The starting design is an 84-residue minibinder that lays two helices against its target, an RNase H type-1 domain-containing protein from Globicatella.

Target sequence: MVKIYTDAAFDPNKKMAAIVTLYHQSNERFQFSEFVPQIEDNHQAEFKAMILCLEKLIQQQLLDQLCQIYSDSKIVISSIEKEYVKDERYQPYLNKILSLKKNFSLIFFNWIPEKQNLAADQLAKSVLHKHIKAIKK

Starting binder: SLAERVRPFLRRIAFNLRRMIARMSLAEAEERVREVQPNVIRYIRRFYAWNGDDHGSPEERDELIQEARRVMAEILEESVRERQ

Co-folded model of the target and the binder:
Amino acid sequence: MVKIYTDAAFDPNKKMAAIVTLYHQSNERFQFSEFVPQIEDNHQAEFKAMILCLEKLIQQQLLDQLCQIYSDSKIVISSIEKEYVKDERYQPYLNKILSLKKNFSLIFFNWIPEKQNLAADQLAKSVLHKHIKAIKK
Amino acid sequence: SLAERVRPFLRRIAFNLRRMIARMSLAEAEERVREVQPNVIRYIRRFYAWNGDDHGSPEERDELIQEARRVMAEILEESVRERQ
């Protein structure tokens, strides 16, 4: 079994984000991050963080593990479980997530409060801050 | 119906779980089933909560939860027999 945490940090003024995936396996910590130079809102960033998560799990060959995905985004988790999102801004992200999900044997999605997702939150904010600082130069 | 959407999910989970545990010890297989069962039950409850007013009933949900419990018990019983 692998427990995987995902999160996003979003700058509403610059319309930029950082997205992250964290998990532990065999007493090692694995982390992945990506800077997103243009994105409309925090919900799109959270959806994109889930896409990164699933893509990295496929690349790391974790498809035959029991995967427990944790996110503090209620809209992302509920949309995946319903296989539906009303807002058309999020439909392309959900469609991609559902396509990627088909590759997994045993995968479950779990909502958690933000205070239970602190490591992912801190990594996302650190990555975002680094890129924003670099752009100013 | 919601049952028509849930039963294929339960069958897929059961198929994949059987494949996953086939190469495990009995103790490891039991642990894996213990980890999967509450997630399956939670999914069924959430699916009915999200979709249930027009398309499903609490009685139908509870029947599927009991079916999920039976399926998990069958997987464990099969695992014992296969290791004897």
């Amino acid at each position: 079994m692998v427990k995987i945490y995902t999160d996003a940090a979003f700058d509403p003024n610059k319309k930029m984000a950082a997205i992250v995936t964290l998990y532990h396996q065999s007493n090692e910590r694995f982390q992945f991050s990506e800077f997103v130079p243009q994105i409309e809102d925090n919900h799109q960033a959270e959806f994109k963080a889930m896409i990164l998560c699933l893509e990295k799990l496929i690349q790391q060959q974790l498809l035959d593990q029991l995967c427990q995905i944790y996110s503090d985004s209620k809209i992302v988790i509920s949309s995946i479980e319903k296989e539906y999102v009303k807002d058309e801004r999020y439909q392309p992200y959900l469609n991609k997530i559902l396509s990627l999900k088909k590759n997994f044997s045993l995968i479950f999605f779990n909502w958690i409060p933000e205070k239970q997702n602190l490591a992912a939150d801190q990594l996302a904010k650190s990555v975002l801050h680094k890129h924003i600082k670099a752009i100013k130069k | 119906s919601l049952a028509e959407r849930v039963r294929p999910f339960l069958r897929r989970i059961a198929f994949n779980l059987r494949r996953m545990i086939a190469r495990m010890s009995l103790a490891e297989a039991e642990e894996r089933v213990r980890e999967v069962q509450p997630n399956v039950i939670r999914y069924i409850r959430r699916f009915y909560a999200w979709n249930g007013d027009d398309h499903g009933s609490p009685e139908e949900r509870d029947e599927l939860i009991q079916e999920a419990r039976r399926v998990m018990a069958e997987i464990l019983e099969e695992s014992v027999r296969e290791r004897q």

Ile13, Leu17 and Met20 of the binder's first helix, with Val36 and Val40 of its second, cover a hydrophobic patch formed by the target's Leu66, Leu106 and Phe108. Binder Asn16, Asn39 and Arg42 make hydrogen bonds around it, while Arg46 and Trp50 reach a target helix at Glu81. All structures and outcomes here are predicted by computation, and none has been checked by experiment.

Each design mutates the template, the best sequence so far, and is compared with it. Mutated residues always belong to the binder.

Val40Ser + Trp50Tyr is far less likely to bind, by the model. In the template, Val40 rests on target Phe108, and Trp50 lies against Ser78 and Lys82 while hydrogen bonding to Glu81. The mutant cannot be placed reliably. Serine is a poor partner for an aromatic ring, but this pair alone cannot tell us which mutation is responsible.

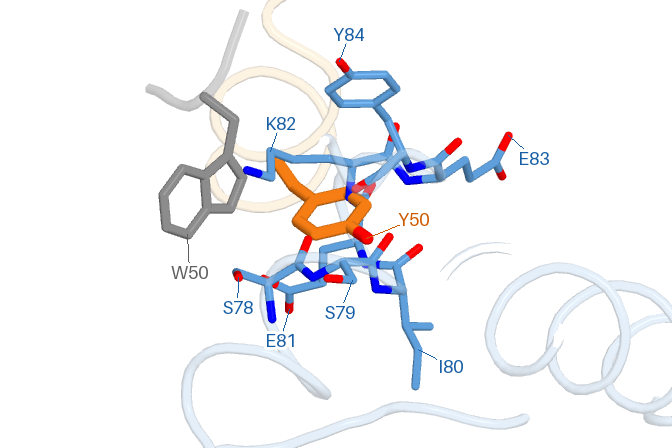
Trp50Tyr, overlaid on the template's pose near target Ser78, Glu81 and Lys82, with the old side chain gray, the new one orange and target residues blue. Throughout, dashed lines are the polar contacts of just the one model drawn; the text counts only contacts that most of the models share.

Arg12Leu + Phe47Trp underperforms in silico. Arg12 only grazes target Lys102 and Phe104, and Phe47 only grazes Glu81. The mutant docks differently, with Leu12 against Gln68 and Trp47 making no lasting contact. Mutations at the rim can evidently shift the whole binder.

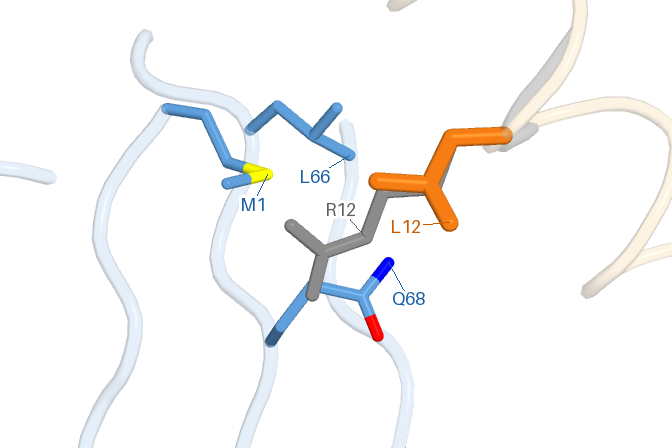
Arg12Leu, with the old binder overlaid on the new pose, near target Met1, Leu66 and Gln68.

Leu17Asn is predicted to destabilize the complex severely. Leu17 sits against target Leu106, and with asparagine the model finds no dependable binding mode. The two side chains are similar in size, so the likely problem is a polar amide in a nonpolar contact.

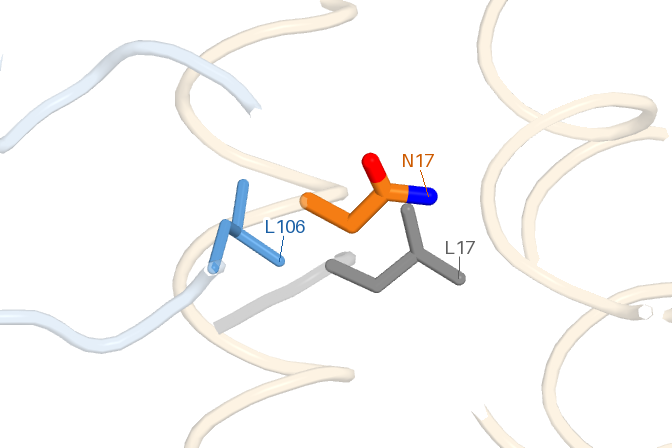
Leu17Asn beside target Leu106.

With Met20Arg + Asn39Val, predicted affinity is lower. Arg20 trades methionine's contacts with target Gln65 and Leu106 for hydrogen bonds to Ser105 and the backbone of Leu63 and Asp64. Val39 still touches Phe108 and Gln68 but cannot hydrogen bond to the latter. Elsewhere, some contacts form, while binder Arg42 and Trp50 lose their hydrogen bonds. New polar bonds do not guarantee a better interface.

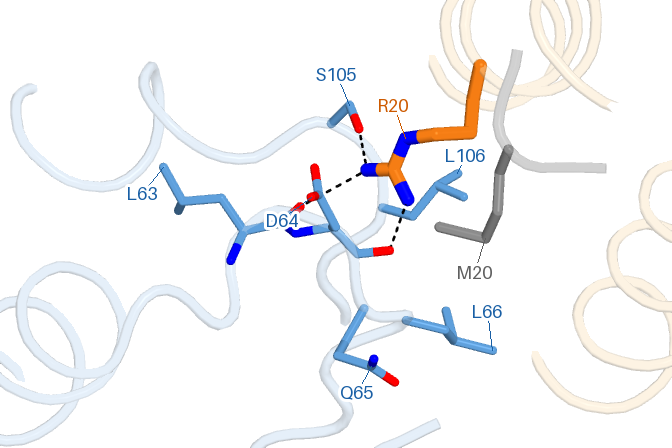
Met20Arg among target Leu63, Asp64, Gln65, Ser105 and Leu106.

Leu17Ala + Val36Phe is far inferior by the score. The original residues cover target Leu106, Leu66 and Phe108, and the mutant has no reliable placement. Alanine may leave a gap, phenylalanine may crowd the patch, or both.

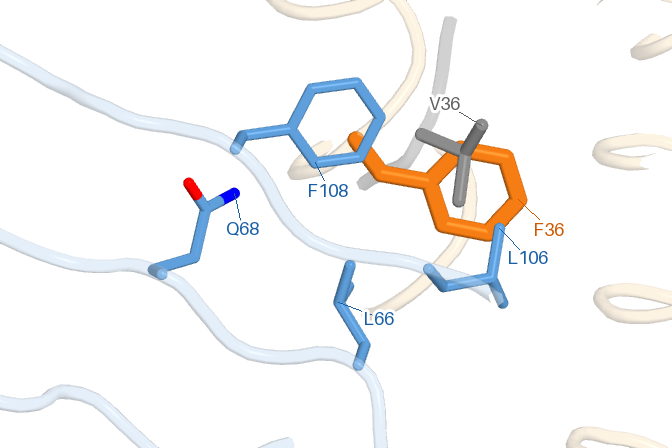
Val36Phe near target Leu66, Gln68, Leu106 and Phe108.

Asn39Ala + Phe47Gln outperforms the template in silico and replaces it. Ala39 gives up the hydrogen bond to target Gln68 but stays against Phe108. Gln47 hydrogen bonds to the backbone of Glu81, which phenylalanine only brushed, and binder Trp50 now leans on Glu81 without its hydrogen bond. A methyl group plausibly suits the aromatic patch and an amide the polar helix, though neither mutation is tested alone.

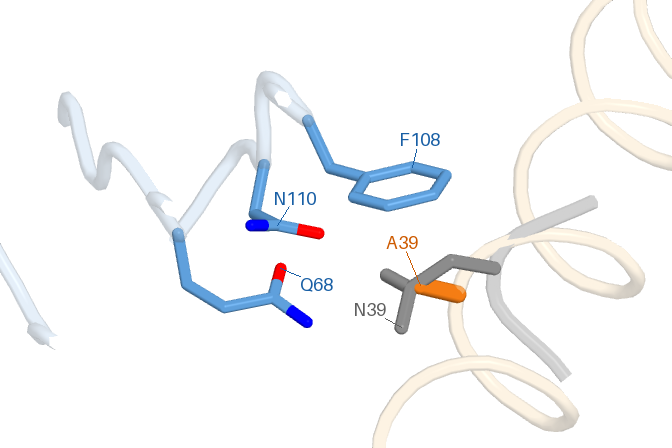
Asn39Ala near target Gln68, Phe108 and Asn110.

Asn16Val makes binding much less likely, by the model. Valine still touches target Ser105 and Leu106, but it cannot make asparagine's hydrogen bond to the Ser105 backbone, and binder Leu17 loses contact with Leu106. That bond may hold the first helix in register; valine is also a mediocre helix former.

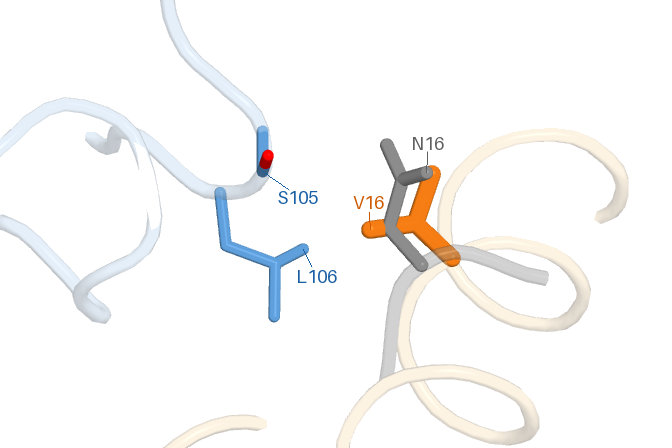
Asn16Val beside target Ser105 and Leu106.

Tyr43Phe + Gln47Asp underperforms by a wide margin in silico. Phe43 lies against target Glu81 as the tyrosine does, whereas Asp47 loses the backbone hydrogen bond and makes no stable contact. Binder Met20 and Arg46 also lose some packing. Repulsion between aspartate and Glu81 is a reasonable suspect, but the missing hydroxyl at 43 could matter too.

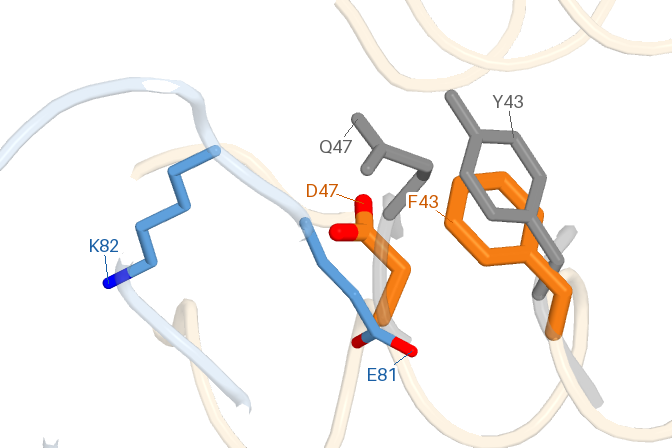
Tyr43Phe + Gln47Asp near target Glu81 and Lys82.

Gln47Leu leaves predicted affinity about the same, and the template keeps glutamine. Leucine only skims target Glu81 and Lys82. Its lost hydrogen bond may be offset by those that appear from binder Arg5 to the Lys82 backbone and from Trp50 to Glu81. The glutamine's bond therefore seems dispensable.

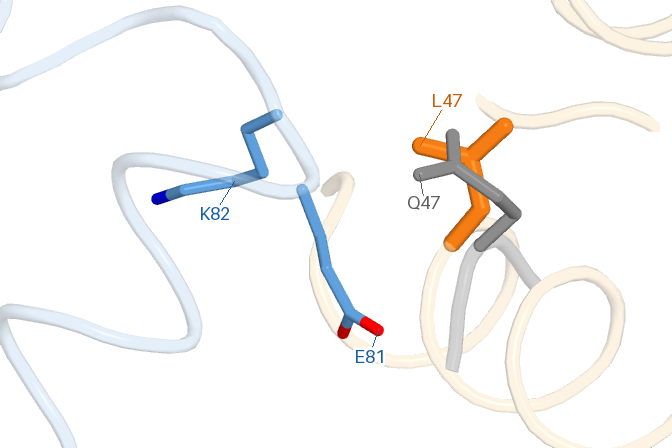
Gln47Leu near target Glu81 and Lys82.

Val40Tyr is predicted to destabilize the complex greatly. Although larger, tyrosine hardly reaches target Phe108, on which valine sits snugly, and binder Met20 and Arg46 lose packing against Leu66 and Glu81. Together with the earlier serine design, this suggests that the site needs a compact, nonpolar side chain.

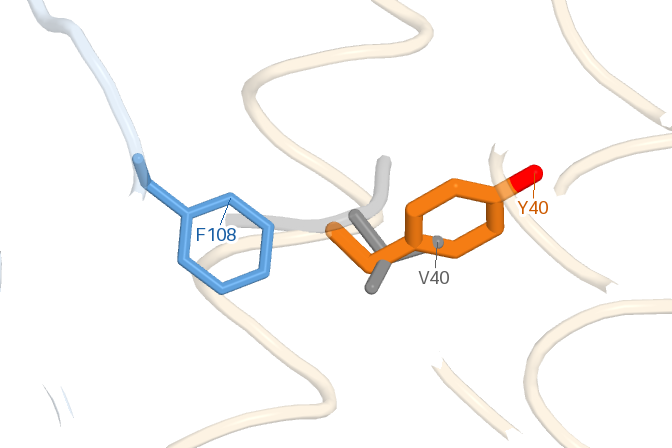
Val40Tyr beside target Phe108.

For Leu17Lys + Glu35Asp, predicted affinity is far lower. Leu17 covers target Leu106 and Glu35 lies along Met1 and Leu66, but the mutant yields no trustworthy complex. Lysine brings a charge to the hydrophobic patch, and aspartate shortens the reach at 35. Every design lacking Leu17 has lost its pose, which points to the lysine without clearing the aspartate.

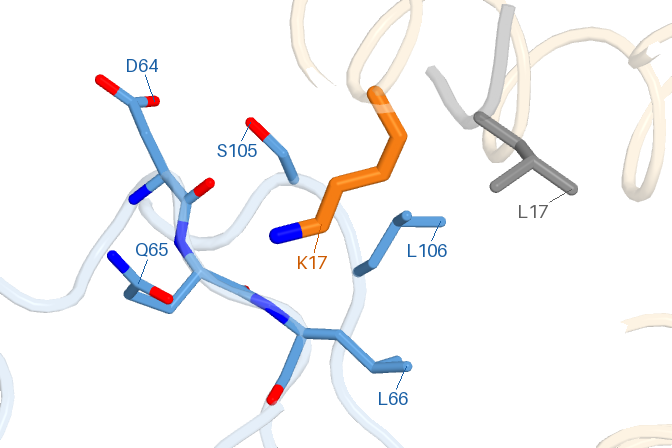
Leu17Lys, overlaid on the template's pose near target Gln65, Leu66, Ser105 and Leu106.

Arg46Val is inferior by the score. Arginine lies along target Glu81, forms a salt bridge with it and hydrogen bonds to the Phe109 backbone, linking a target helix and strand. Short, uncharged valine does none of this. Binder Gln47 shifts its hydrogen bond from the backbone of Glu81 to the side chain, apparently without making up the loss.

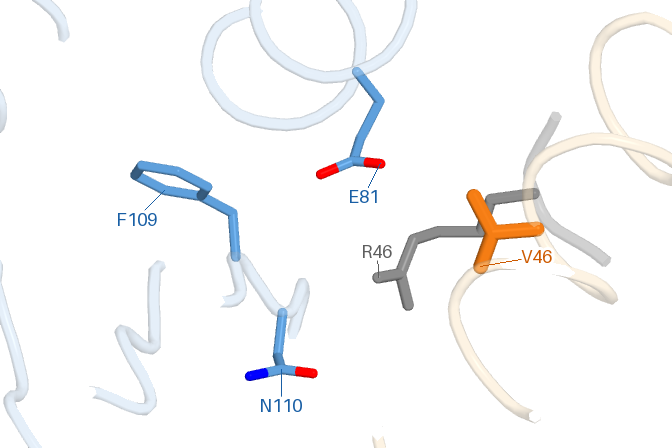
Arg46Val near target Glu81, Phe109 and Asn110.

Met20Phe is less likely to bind, by the model. Both side chains touch target Gln65, Leu66 and Leu106, so the contacts do not explain the result. Flexible methionine may simply fit this edge better than a rigid ring.

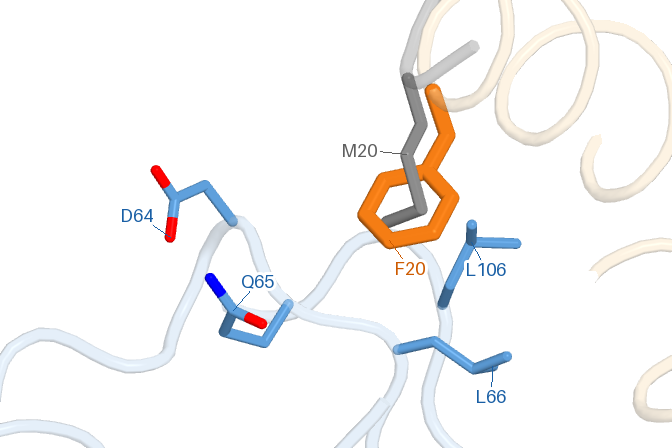
Met20Phe among target Asp64, Gln65, Leu66 and Leu106.

Arg32Gln + Arg42Asp underperforms in silico. Position 32 stays at the fringe of target Met1 and Leu66, but Asp42 loses arginine's hydrogen bond to Asn110. Binder Met20 leaves Leu66, and Trp50 swaps packing on Glu81 for a hydrogen bond. The change at 42 is the likelier cause, although both mutations make the binder more negative.

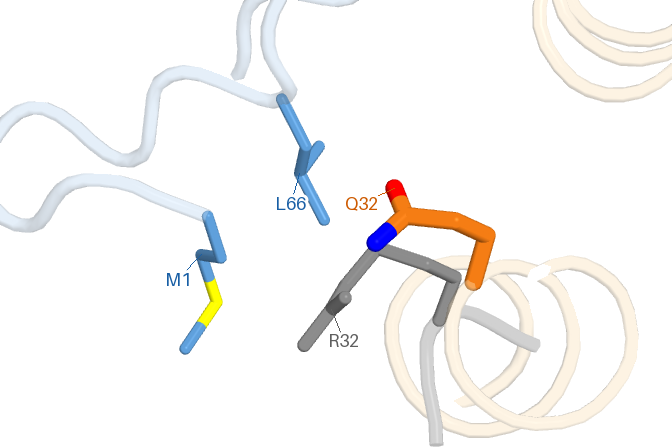
Arg32Gln near target Met1 and Leu66.

Arg46Lys + Gln47Met lowers predicted affinity. Lysine keeps arginine's contacts with target Glu81 and the Phe109 backbone, while Met47 loses the hydrogen bond to the Glu81 backbone. Since leucine is tolerated at 47, lysine may be an imperfect substitute for the broader guanidinium group, but the contacts do not settle this.

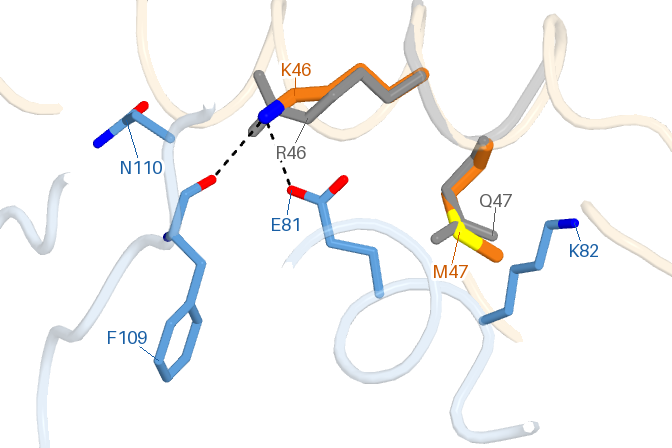
Arg46Lys + Gln47Met near target Glu81, Lys82, Phe109 and Asn110.

Trp50Tyr is superior by the score and becomes the template. Tyrosine gives up contact with target Ile77, stays against Ser78, Glu81 and Lys82, and adds a hydrogen bond to Glu81. A smaller ring with a hydroxyl seems well matched to this polar surface. The result also suggests that serine caused the trouble in Val40Ser + Trp50Tyr, although that design had a different template.

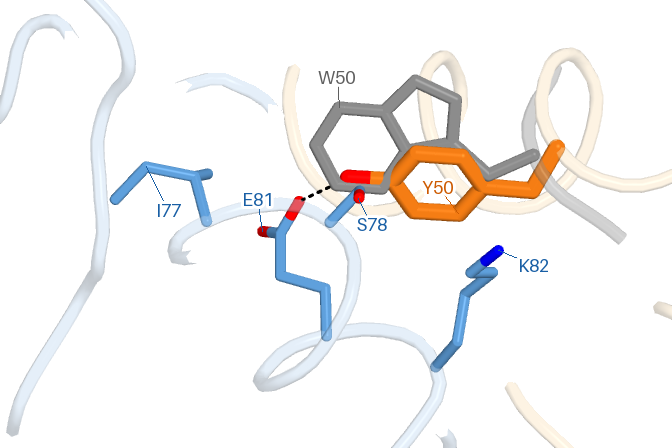
Trp50Tyr near target Ile77, Ser78, Glu81 and Lys82.

Pro38Asp performs about as well as the template in silico and is not retained. Neither residue makes a persistent contact with the target. Removing a proline from a helix might be expected to help, but no benefit shows here.

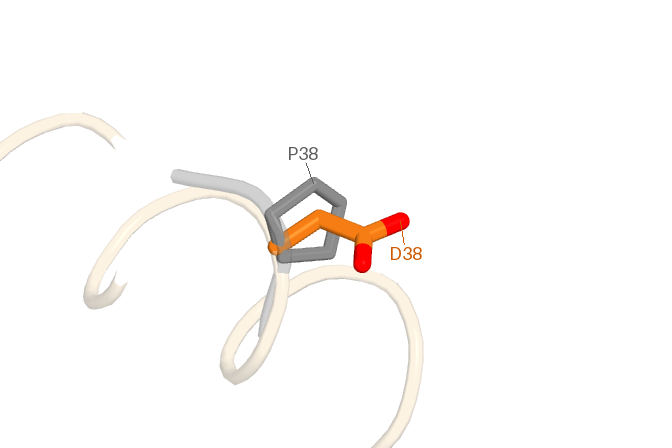
Pro38Asp, with no target residue close enough to be drawn.

Arg46Met is predicted to destabilize the complex sharply. Methionine still lies against target Glu81 but forms neither the salt bridge nor the hydrogen bond to the Phe109 backbone. Binder Tyr50 also loses its bond to Glu81, and Glu35 leaves Leu66. Length without charge or hydrogen bond donors appears insufficient.

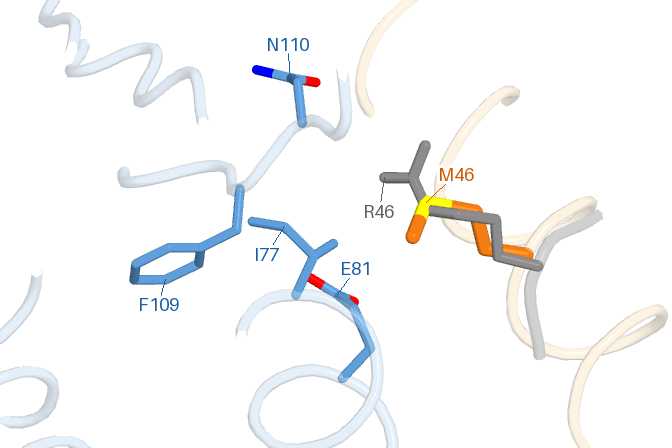
Arg46Met near target Ile77, Glu81, Phe109 and Asn110.

Arg5Lys is about as likely to bind as the template, by the model, so arginine stays. Its hydrogen bond to the backbone of target Lys82 gives way to glancing contact with Glu81 and Lys82. This peripheral bond seems to contribute little.

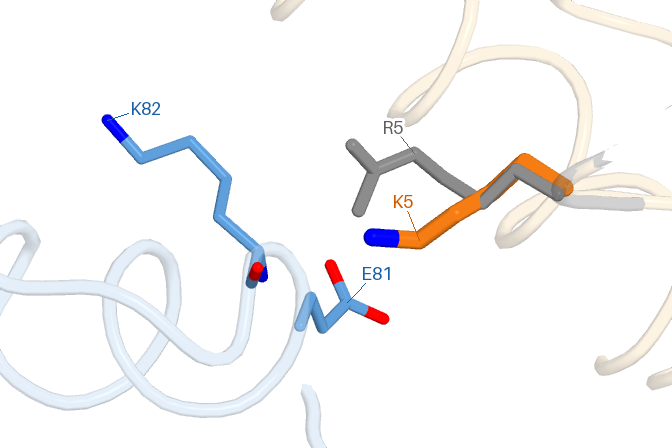
Arg5Lys near target Glu81 and Lys82.

The best design carries Asn39Ala + Phe47Gln + Trp50Tyr. It is far superior to the starting design by the score, and its interface is predicted with confidence.

Final binder: SLAERVRPFLRRIAFNLRRMIARMSLAEAEERVREVQPAVIRYIRRQYAYNGDDHGSPEERDELIQEARRVMAEILEESVRERQ

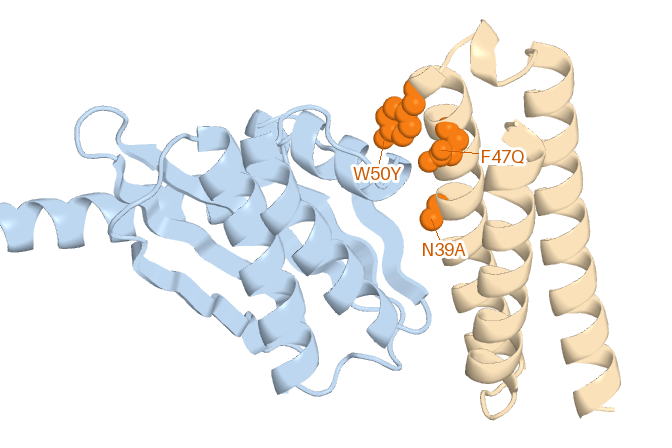
The whole final complex, with the target pale blue, the binder pale orange and the side chains that differ from the start as orange spheres.

The predictions favor a binder that covers the target's Leu66, Leu106 and Phe108 with closely fitting nonpolar side chains: leucine at 17, methionine at 20 and valine at 40, supported by Phe9, Ile13, Val36 and Ala39. Around this patch, they favor Asn16 bonding to the Ser105 backbone and probably Arg42 reaching Asn110. At target Glu81, they favor arginine at 46, for its salt bridge and its bond to the Phe109 backbone, and tyrosine at 50. Positions 5, 38 and 47 allow some variation. What the predictions disfavor is polarity or charge at 17, larger rings at 20 or 40, and nonpolar replacements at 16 or 46. Designs with aspartate at 42 or 47 also fare worse, though each carries another mutation.